# Nanobody against bacterial molybdopterin adenylyltransferase: CDR swaps at the D56 helix

Target, molybdopterin adenylyltransferase: MSEIPLRAAVITVSDRVHRGVYEDKSGPAAQASLKELGFEIVATVVVPDEAPAITDALLTWSSKAELVVTTGGTGCAPRDLTPEATMPVLERLVPGIAEKMRIAGSTFEPRSWLSRGVSGLRGRCLIVNLPGSPKGVIESLDAVGMVLIHAIRLANGDTAH

Starting nanobody (VHH): QVQLVESGGGLVQAGGSLRLSCAASGYTSSLTSMGWYRQAPGKERELVAGIILSSGITYYADSVKGRFTISRDNAKNTVYLQMNSLKPEDTAVYYCAALRITPRAIYYWGQGTQVTVSS

Computed backbone of the complex, before any changes:
Amino acid sequence: MSEIPLRAAVITVSDRVHRGVYEDKSGPAAQASLKELGFEIVATVVVPDEAPAITDALLTWSSKAELVVTTGGTGCAPRDLTPEATMPVLERLVPGIAEKMRIAGSTFEPRSWLSRGVSGLRGRCLIVNLPGSPKGVIESLDAVGMVLIHAIRLANGDTAH
Amino acid sequence: QVQLVESGGGLVQAGGSLRLSCAASGYTSSLTSMGWYRQAPGKERELVAGIILSSGITYYADSVKGRFTISRDNAKNTVYLQMNSLKPEDTAVYYCAALRITPRAIYYWGQGTQVTVSS
């Protein structure tokens, strides 16, 4: 009981959720999975599929949390812009996280290989693009959850507590 | 609580240039980005250019890359859109927008300024 919980923010990227015409199911799935991993959820944010809004939210919460996850906007559709909006925020890539998520997802869904999601660090914050479906979110966080925690600890200088 | 006032629109011949300005006033300290959208008759409003106020990171629609430049003057809470090599397809009402990140992205909009590019 000697450590304060790591803080996480969840950004839902969806035109339809932002307009209020669709219920966000992937954001709550991410929250639940991250709480199970021991994170404190310090923000939940909804943005449209627009690069400035996505980048803005990432910059805002990467200064206030040790983990920021996005859900949505990683496919191949014209408005799927989350990877391109994320890249300017990242200082160092951690490509193995996104690779592991694609591999794990491909076990039951070959279209997981079409994900363009990225992962990397900004300062002491890890940023991860999750899939846009609740199932994909859960599977991804199951596959990489302990690796995320380890990466965050390393980025924060992992010292005896 | 935020007011956006655009200026600089007008009629211009193809190949010409215009510079749009947008001044923000009111409660501007919570704004995180500003930008320009446009709407042609019968079409949906579309993002043209944006700038993140904290970092200076800019974004452009593919149709305007290399021709339009967004910039800002922090001392005046003003953003500019320099529009060069204008085409008839650029004809639209141009709206200034400002964004605040909260639990939802909140947009503030100006009244719009008409840009007309004659062939």

Molybdopterin adenylyltransferase is a bacterial enzyme of molybdenum cofactor synthesis. The structures on this page are modelled, not measured, and each effect on binding is likewise a computational call, taken from how a structure prediction model rates the interface. Numbering runs sequentially along each chain as shown, so it does not follow antibody schemes.

## The site on the target

The nanobody covers a mostly oily patch. Target helices supply A51, P52, A53, T55, D56, A57, L59 and T60, with H18 and P88 further out. The strand T44 to V47 runs alongside, and P48 and E50 sit in a loop. D56 and E50 are the acidic points in this greasy ground.

In the starting design, CDR1 reaches D56 through H-bonds from T32 and S33. In CDR2, I52 packs against P52 and D56, while Y59 covers A51, P52 and T55 and also H-bonds T55. In CDR3, L99 rests on A53, I101 on D56 and A57, and Y107 on H18 and P48 with an H-bond to E50. P103 and A105 pair backbone to backbone with V46, and the R104 side chain H-bonds the backbone of V17 and H18. From the framework, Y37 H-bonds E50 and L47 packs on P52.

Each trial below makes one swap in the baseline, meaning the best design so far. The starting design is the first baseline.

## CDR2 position 55 and CDR3 position 107

Trial 1 is S55→D, in CDR2. It is predicted to impair binding severely, so the baseline stays as it is. S55 is a small polar residue that only grazes the target's L59. With D there, the model no longer settles on a reliable placement of the nanobody, so there are no new contacts to read. A likely reason is that a charged side chain gains nothing from an oily neighbor like L59 and pays to give up water.

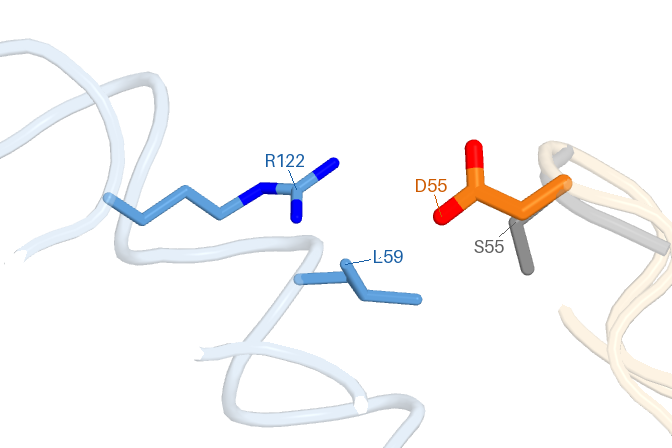
S55→D near target residues L59 and R122, with the old side chain gray, the new one orange and the target blue; the variant is laid onto the earlier design's pose. Dashes in these pictures mark polar contacts in a single prediction; the text counts only contacts that most of the models share.

Trial 2 moves to CDR3 with Y107→W. Binding is again predicted to be impaired by a wide margin, and the swap is dropped. Y107 packs on H18 and P48 and H-bonds E50, combining a flat ring with a polar tip. W keeps the aromatic character but is bulkier and lacks the hydroxyl, and the complex loses its dependable predicted pose. Either difference could be to blame; this trial cannot separate them.

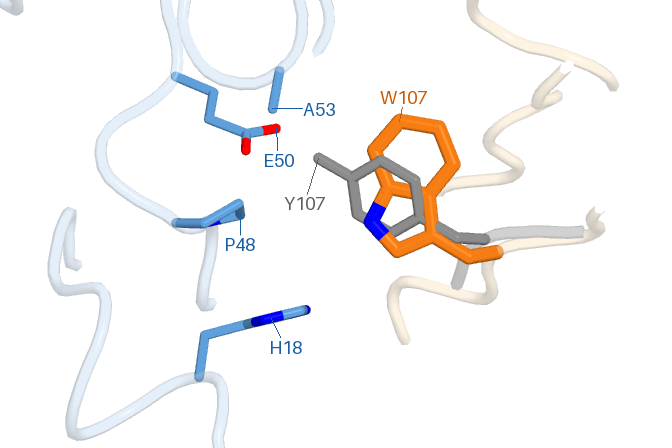
Y107→W near target residues H18, P48, E50 and A53, with the variant laid onto the earlier design's pose.

Trial 3 returns to position 55 with S55→L. This one is predicted to improve binding, and L55 joins the baseline. Where S merely grazes L59, L packs firmly against it. Oily against oily suits this spot, which probably explains the gain. Nearby, I52 shifts its packing from D56 to T55.

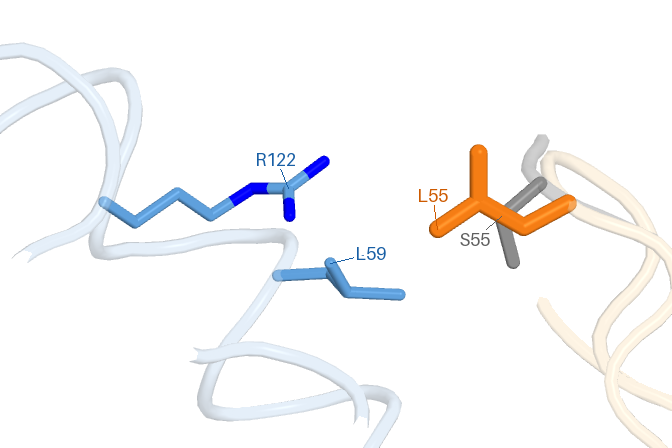
S55→L near target residues L59 and R122.

## CDR3 positions 99 and 103

Trial 4 is L99→T. The swap is predicted to impair binding, and the baseline keeps L99. In the baseline, L99 packs on A53 and D56, near the middle of the patch. T99 holds no lasting contact with the target. T is shorter and more polar than L, so it plausibly leaves the oily surface of A53 uncovered.

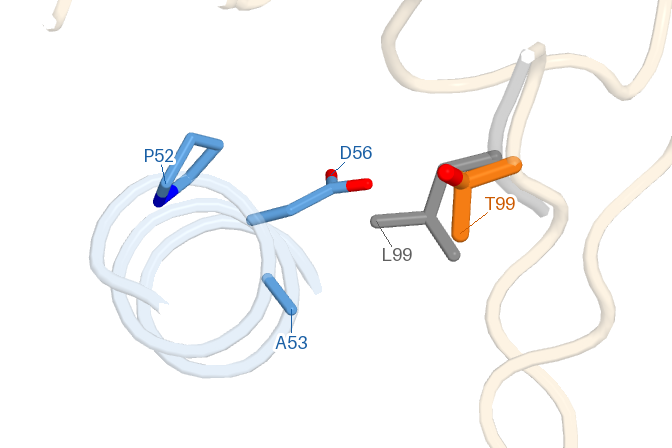
L99→T near target residues P52, A53 and D56.

Trial 5 is P103→A, further along the same loop. Binding is predicted to improve, and A103 is carried forward. Before and after, residue 103 does the same job: its backbone H-bonds the backbone of V46 on the target strand. The contacts therefore don't show where the gain comes from. In general, A lacks the ring that stiffens the backbone of P, so the loop may settle more easily, but that is only a possibility.

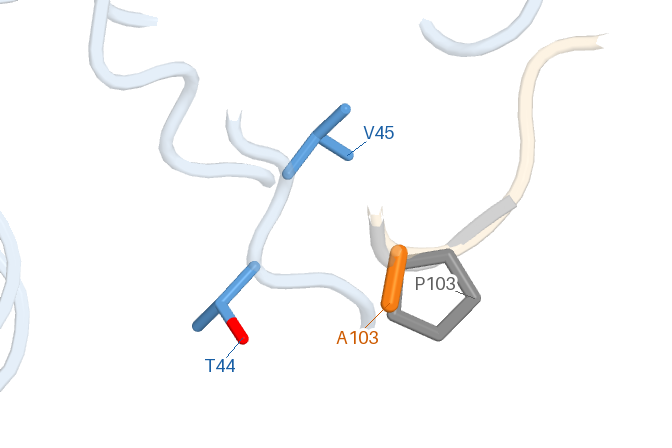
P103→A near target residues T44 and V45.

## CDR1 position 32 and CDR3 position 101

Trial 6 is T32→Q, in CDR1. It is predicted to improve binding, and Q32 enters the baseline. T32 H-bonds D56 and packs on it. Q32 still packs on D56, now H-bonds its backbone, and adds an H-bond to T60. The longer side chain, with its polar amide end, probably helps by reaching a second partner. The change has ripples: Y59 gains packing on A85, while A105 lets go of V47 and Y107 loosens its hold on H18, leaving only light contact there.

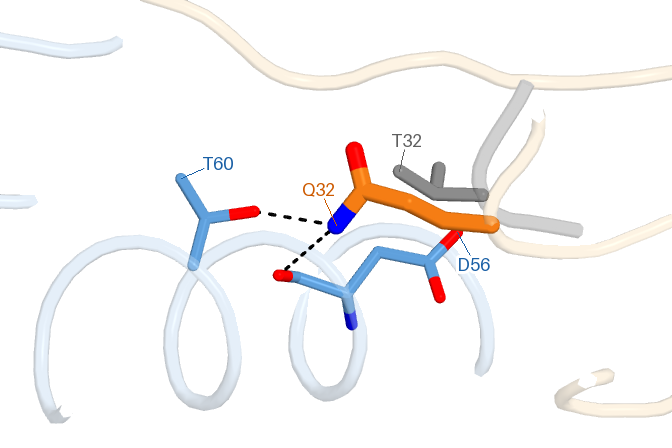
T32→Q near target residues D56 and T60.

Trial 7 is I101→L, in CDR3. Predicted binding is about the same, so the baseline keeps I101. I101 packs on D56 and A57; L101 keeps A57, leaves D56, and picks up V45 and T60. Y107 packs on H18 again, but Q32 loses its H-bond to the backbone of D56. I and L are equally oily and similar in size, so a near tie is unsurprising. The trial also offers a useful clue: losing that one Q32 bond need not cost much when other contacts shift too.

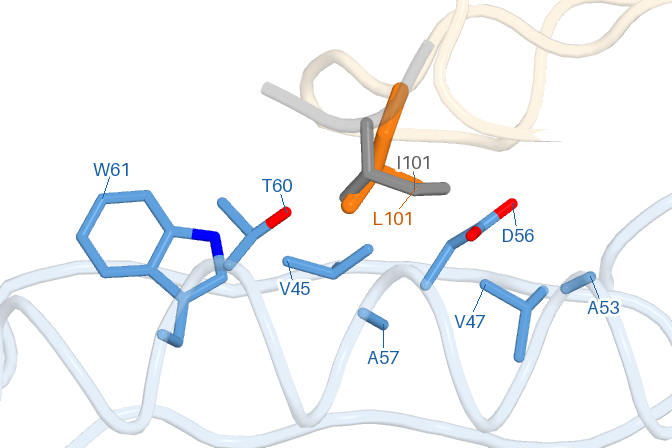
I101→L near target residues V45, V47, A53, D56, A57, T60 and W61.

## CDR2 position 55, larger and branched side chains

Trial 8 is L55→F. A severe loss of binding is predicted, and L55 stays. The baseline's L55 packs on L59, and F is oily too, yet the model finds no placement it can stand behind. Oiliness alone is evidently not enough here. The larger, flat ring of F may simply be too big for the space beside L59.

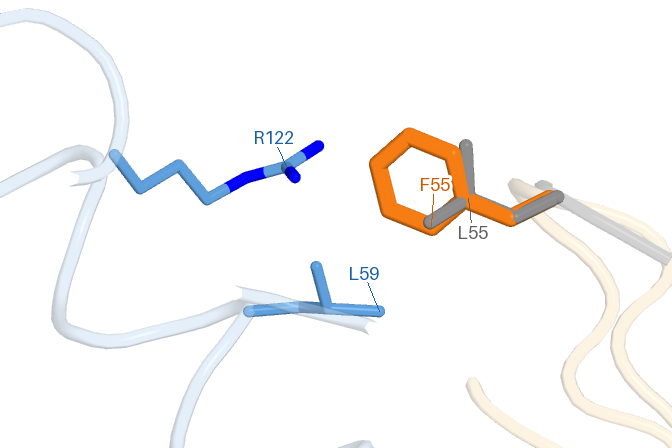
L55→F near target residues L59 and R122, with the variant laid onto the earlier design's pose.

Trial 9 tries L55→I. Hardly any change in binding is predicted, and the baseline is kept. I55 packs on L59 just as L55 does, and A105 regains its packing on V47. The two side chains match in size and oiliness, which fits the even result.

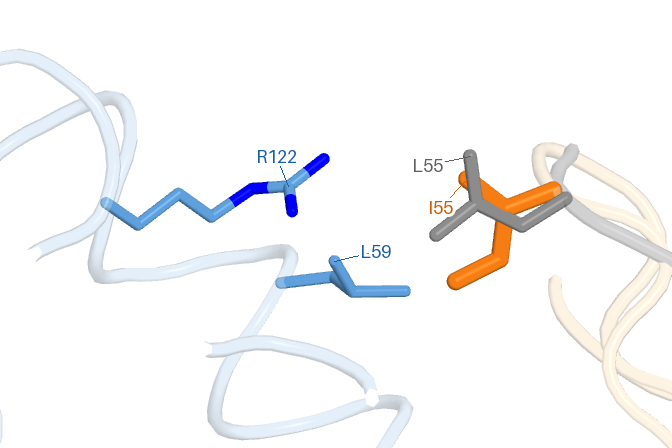
L55→I near target residues L59 and R122.

## CDR1 position 33

Trial 10 is S33→G. The swap is predicted to impair binding badly, and S33 remains. S33 H-bonds D56; G33 has no side chain to do so and only brushes against it. Other contacts go as well: Q32 loses its bond to the backbone of D56, I57 its packing on P88, and Y59 its packing on A85. I52, R104 and A105 gain some packing, on D56, V46 and V47, without making up for it. The lost hydroxyl is the likeliest root of the damage, though G also makes the loop more flexible.

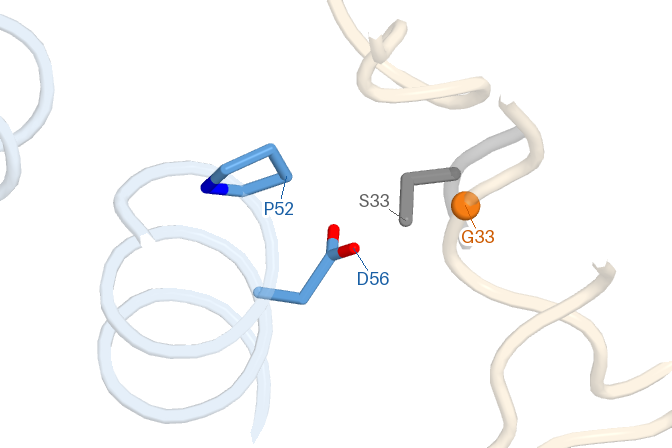
S33→G near target residues P52 and D56.

## CDR3 position 107 and CDR2 position 52

Trial 11 is Y107→S. Here too binding is predicted to suffer heavily, and the swap is not kept. In the current baseline Y107 makes only light contact with H18, P48, E50 and A53, so it might look expendable. Yet with S the predicted pose falls apart. S keeps a hydroxyl but has no ring, which suggests that the bulk of Y matters even where its contacts look thin.

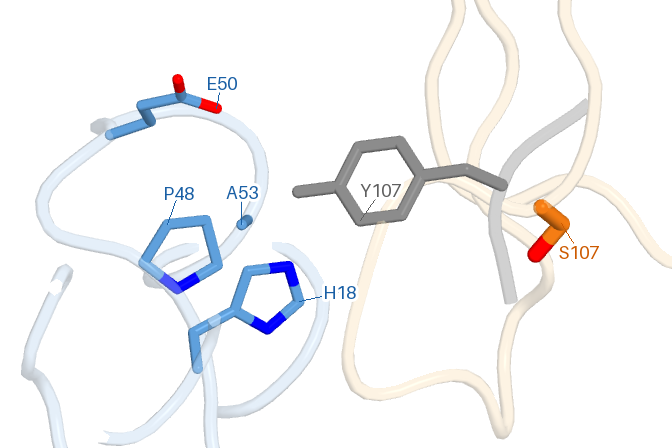
Y107→S near target residues H18, P48, E50 and A53, with the variant laid onto the earlier design's pose.

Trial 12 is I52→L, in CDR2. It is predicted to make binding much worse, so I52 stays. The residue's own contacts do not change: both I and L pack on P52 and T55. Elsewhere, Q32 loses its H-bond to the backbone of D56 and Y59 its packing on A85, while A105 and Y107 gain packing on V47 and H18. These shifts don't clearly account for so large a drop. I and L differ mainly in where they branch, so shape may count here, but the contacts can't confirm it.

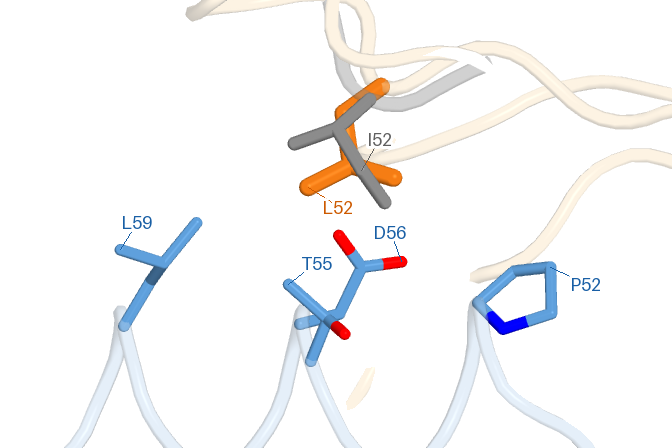
I52→L near target residues P52, T55, D56 and L59.

## CDR3 positions 99 and 107, CDR2 position 59

Trial 13 is L99→E. Binding is predicted to be impaired severely, and L99 is retained. L99 packs on A53 and D56. E brings a negative charge to a place beside the acidic D56, and no trustworthy pose remains. Like charges repel, which probably makes E a poorer choice here than the neutral T of trial 4.

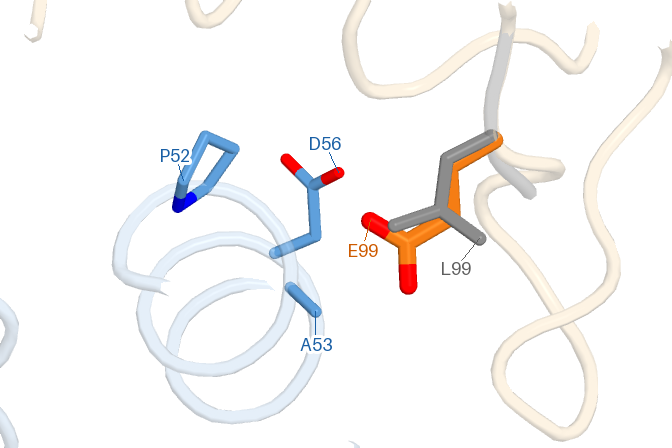
L99→E near target residues P52, A53 and D56, with the variant laid onto the earlier design's pose.

Trial 14 is Y107→F, which removes only the hydroxyl. The swap is predicted to impair binding, though less drastically than W or S at this position, and Y107 stays. F107 actually packs more firmly on H18 and P48, and A105 gains packing on V47. More packing with a worse result hints that the hydroxyl is worth having near the polar H18 and E50, even though the baseline shows no firm H-bond from it.

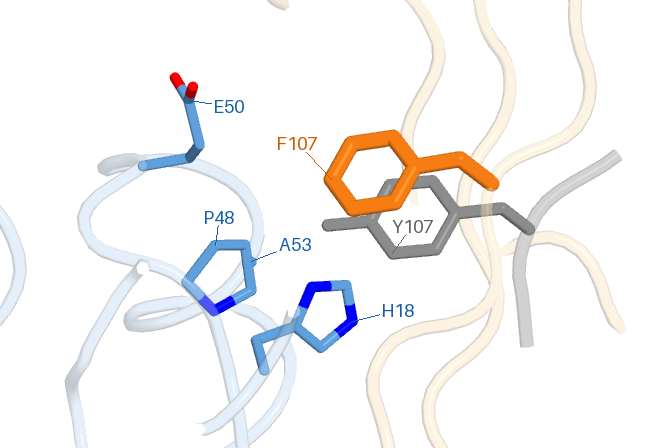
Y107→F near target residues H18, P48, E50 and A53.

Trial 15 is Y59→L, in CDR2. It is predicted to impair binding strongly, and the baseline holds. Y59 packs on A51, P52, T55 and A85 and H-bonds T55. L59 of the binder keeps only A51 and P52. Q32 also loses its bond to the backbone of D56, while L99 and A105 gain packing on P52 and V47. L is oily but has neither the ring nor the hydroxyl of Y, so it likely cannot cover the same ground or replace the H-bond.

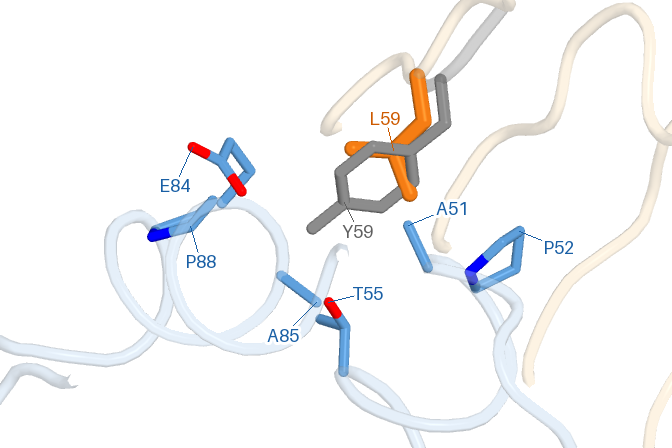
Y59→L near target residues A51, P52, T55, E84, A85 and P88.

## The final design

The best design carries T32→Q / S55→L / P103→A: QVQLVESGGGLVQAGGSLRLSCAASGYTSSLQSMGWYRQAPGKERELVAGIILSLGITYYADSVKGRFTISRDNAKNTVYLQMNSLKPEDTAVYYCAALRITARAIYYWGQGTQVTVSS

It is predicted to bind far better than the starting design, with a confidently modelled interface. Each of the three swaps is predicted to help on its own trial.

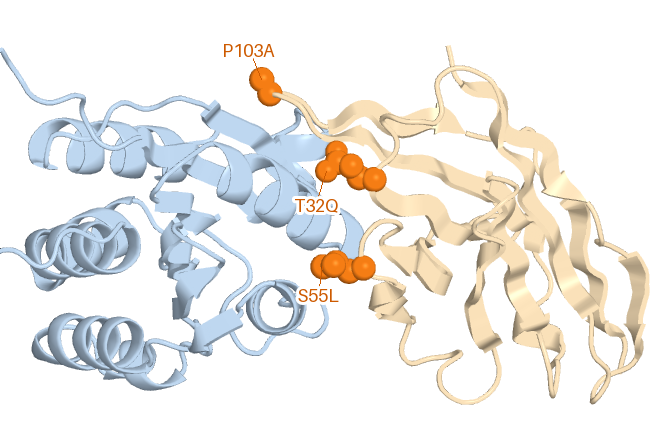
The whole final complex, target pale blue and binder pale orange, with the side chains that differ from the start as orange spheres.

## What this target wants from a binder

The predictions favor a binder that covers the oily helix surface while meeting D56 with neutral polar groups. In CDR1, position 33 wants a small hydroxyl side chain such as S to H-bond D56, and position 32 favors Q, which reaches both D56 and T60.

In CDR2, position 55 wants a mid-sized oily side chain against L59: L and I serve about equally, while D and F are both predicted to do badly. Position 59 wants Y, for its broad packing and its H-bond to T55. Position 52 favors I over L, for reasons the contacts leave open.

In CDR3, position 99 wants L on A53 and D56; a short polar residue is predicted to weaken binding, and an acid to do more harm. Position 101 accepts I or L. Position 103 favors A over P while keeping the backbone pairing with V46. Position 107 wants Y itself, since W, S and F all fare worse; ring and hydroxyl both seem to matter.

What to avoid, then, is acidic side chains at 55 and 99, oversized rings at 55 and 107, and trimming S33 or Y59. Contacts alone are also an imperfect guide: Y107 looks lightly engaged yet tolerates none of the swaps tried, and I52→L keeps its contacts but still loses.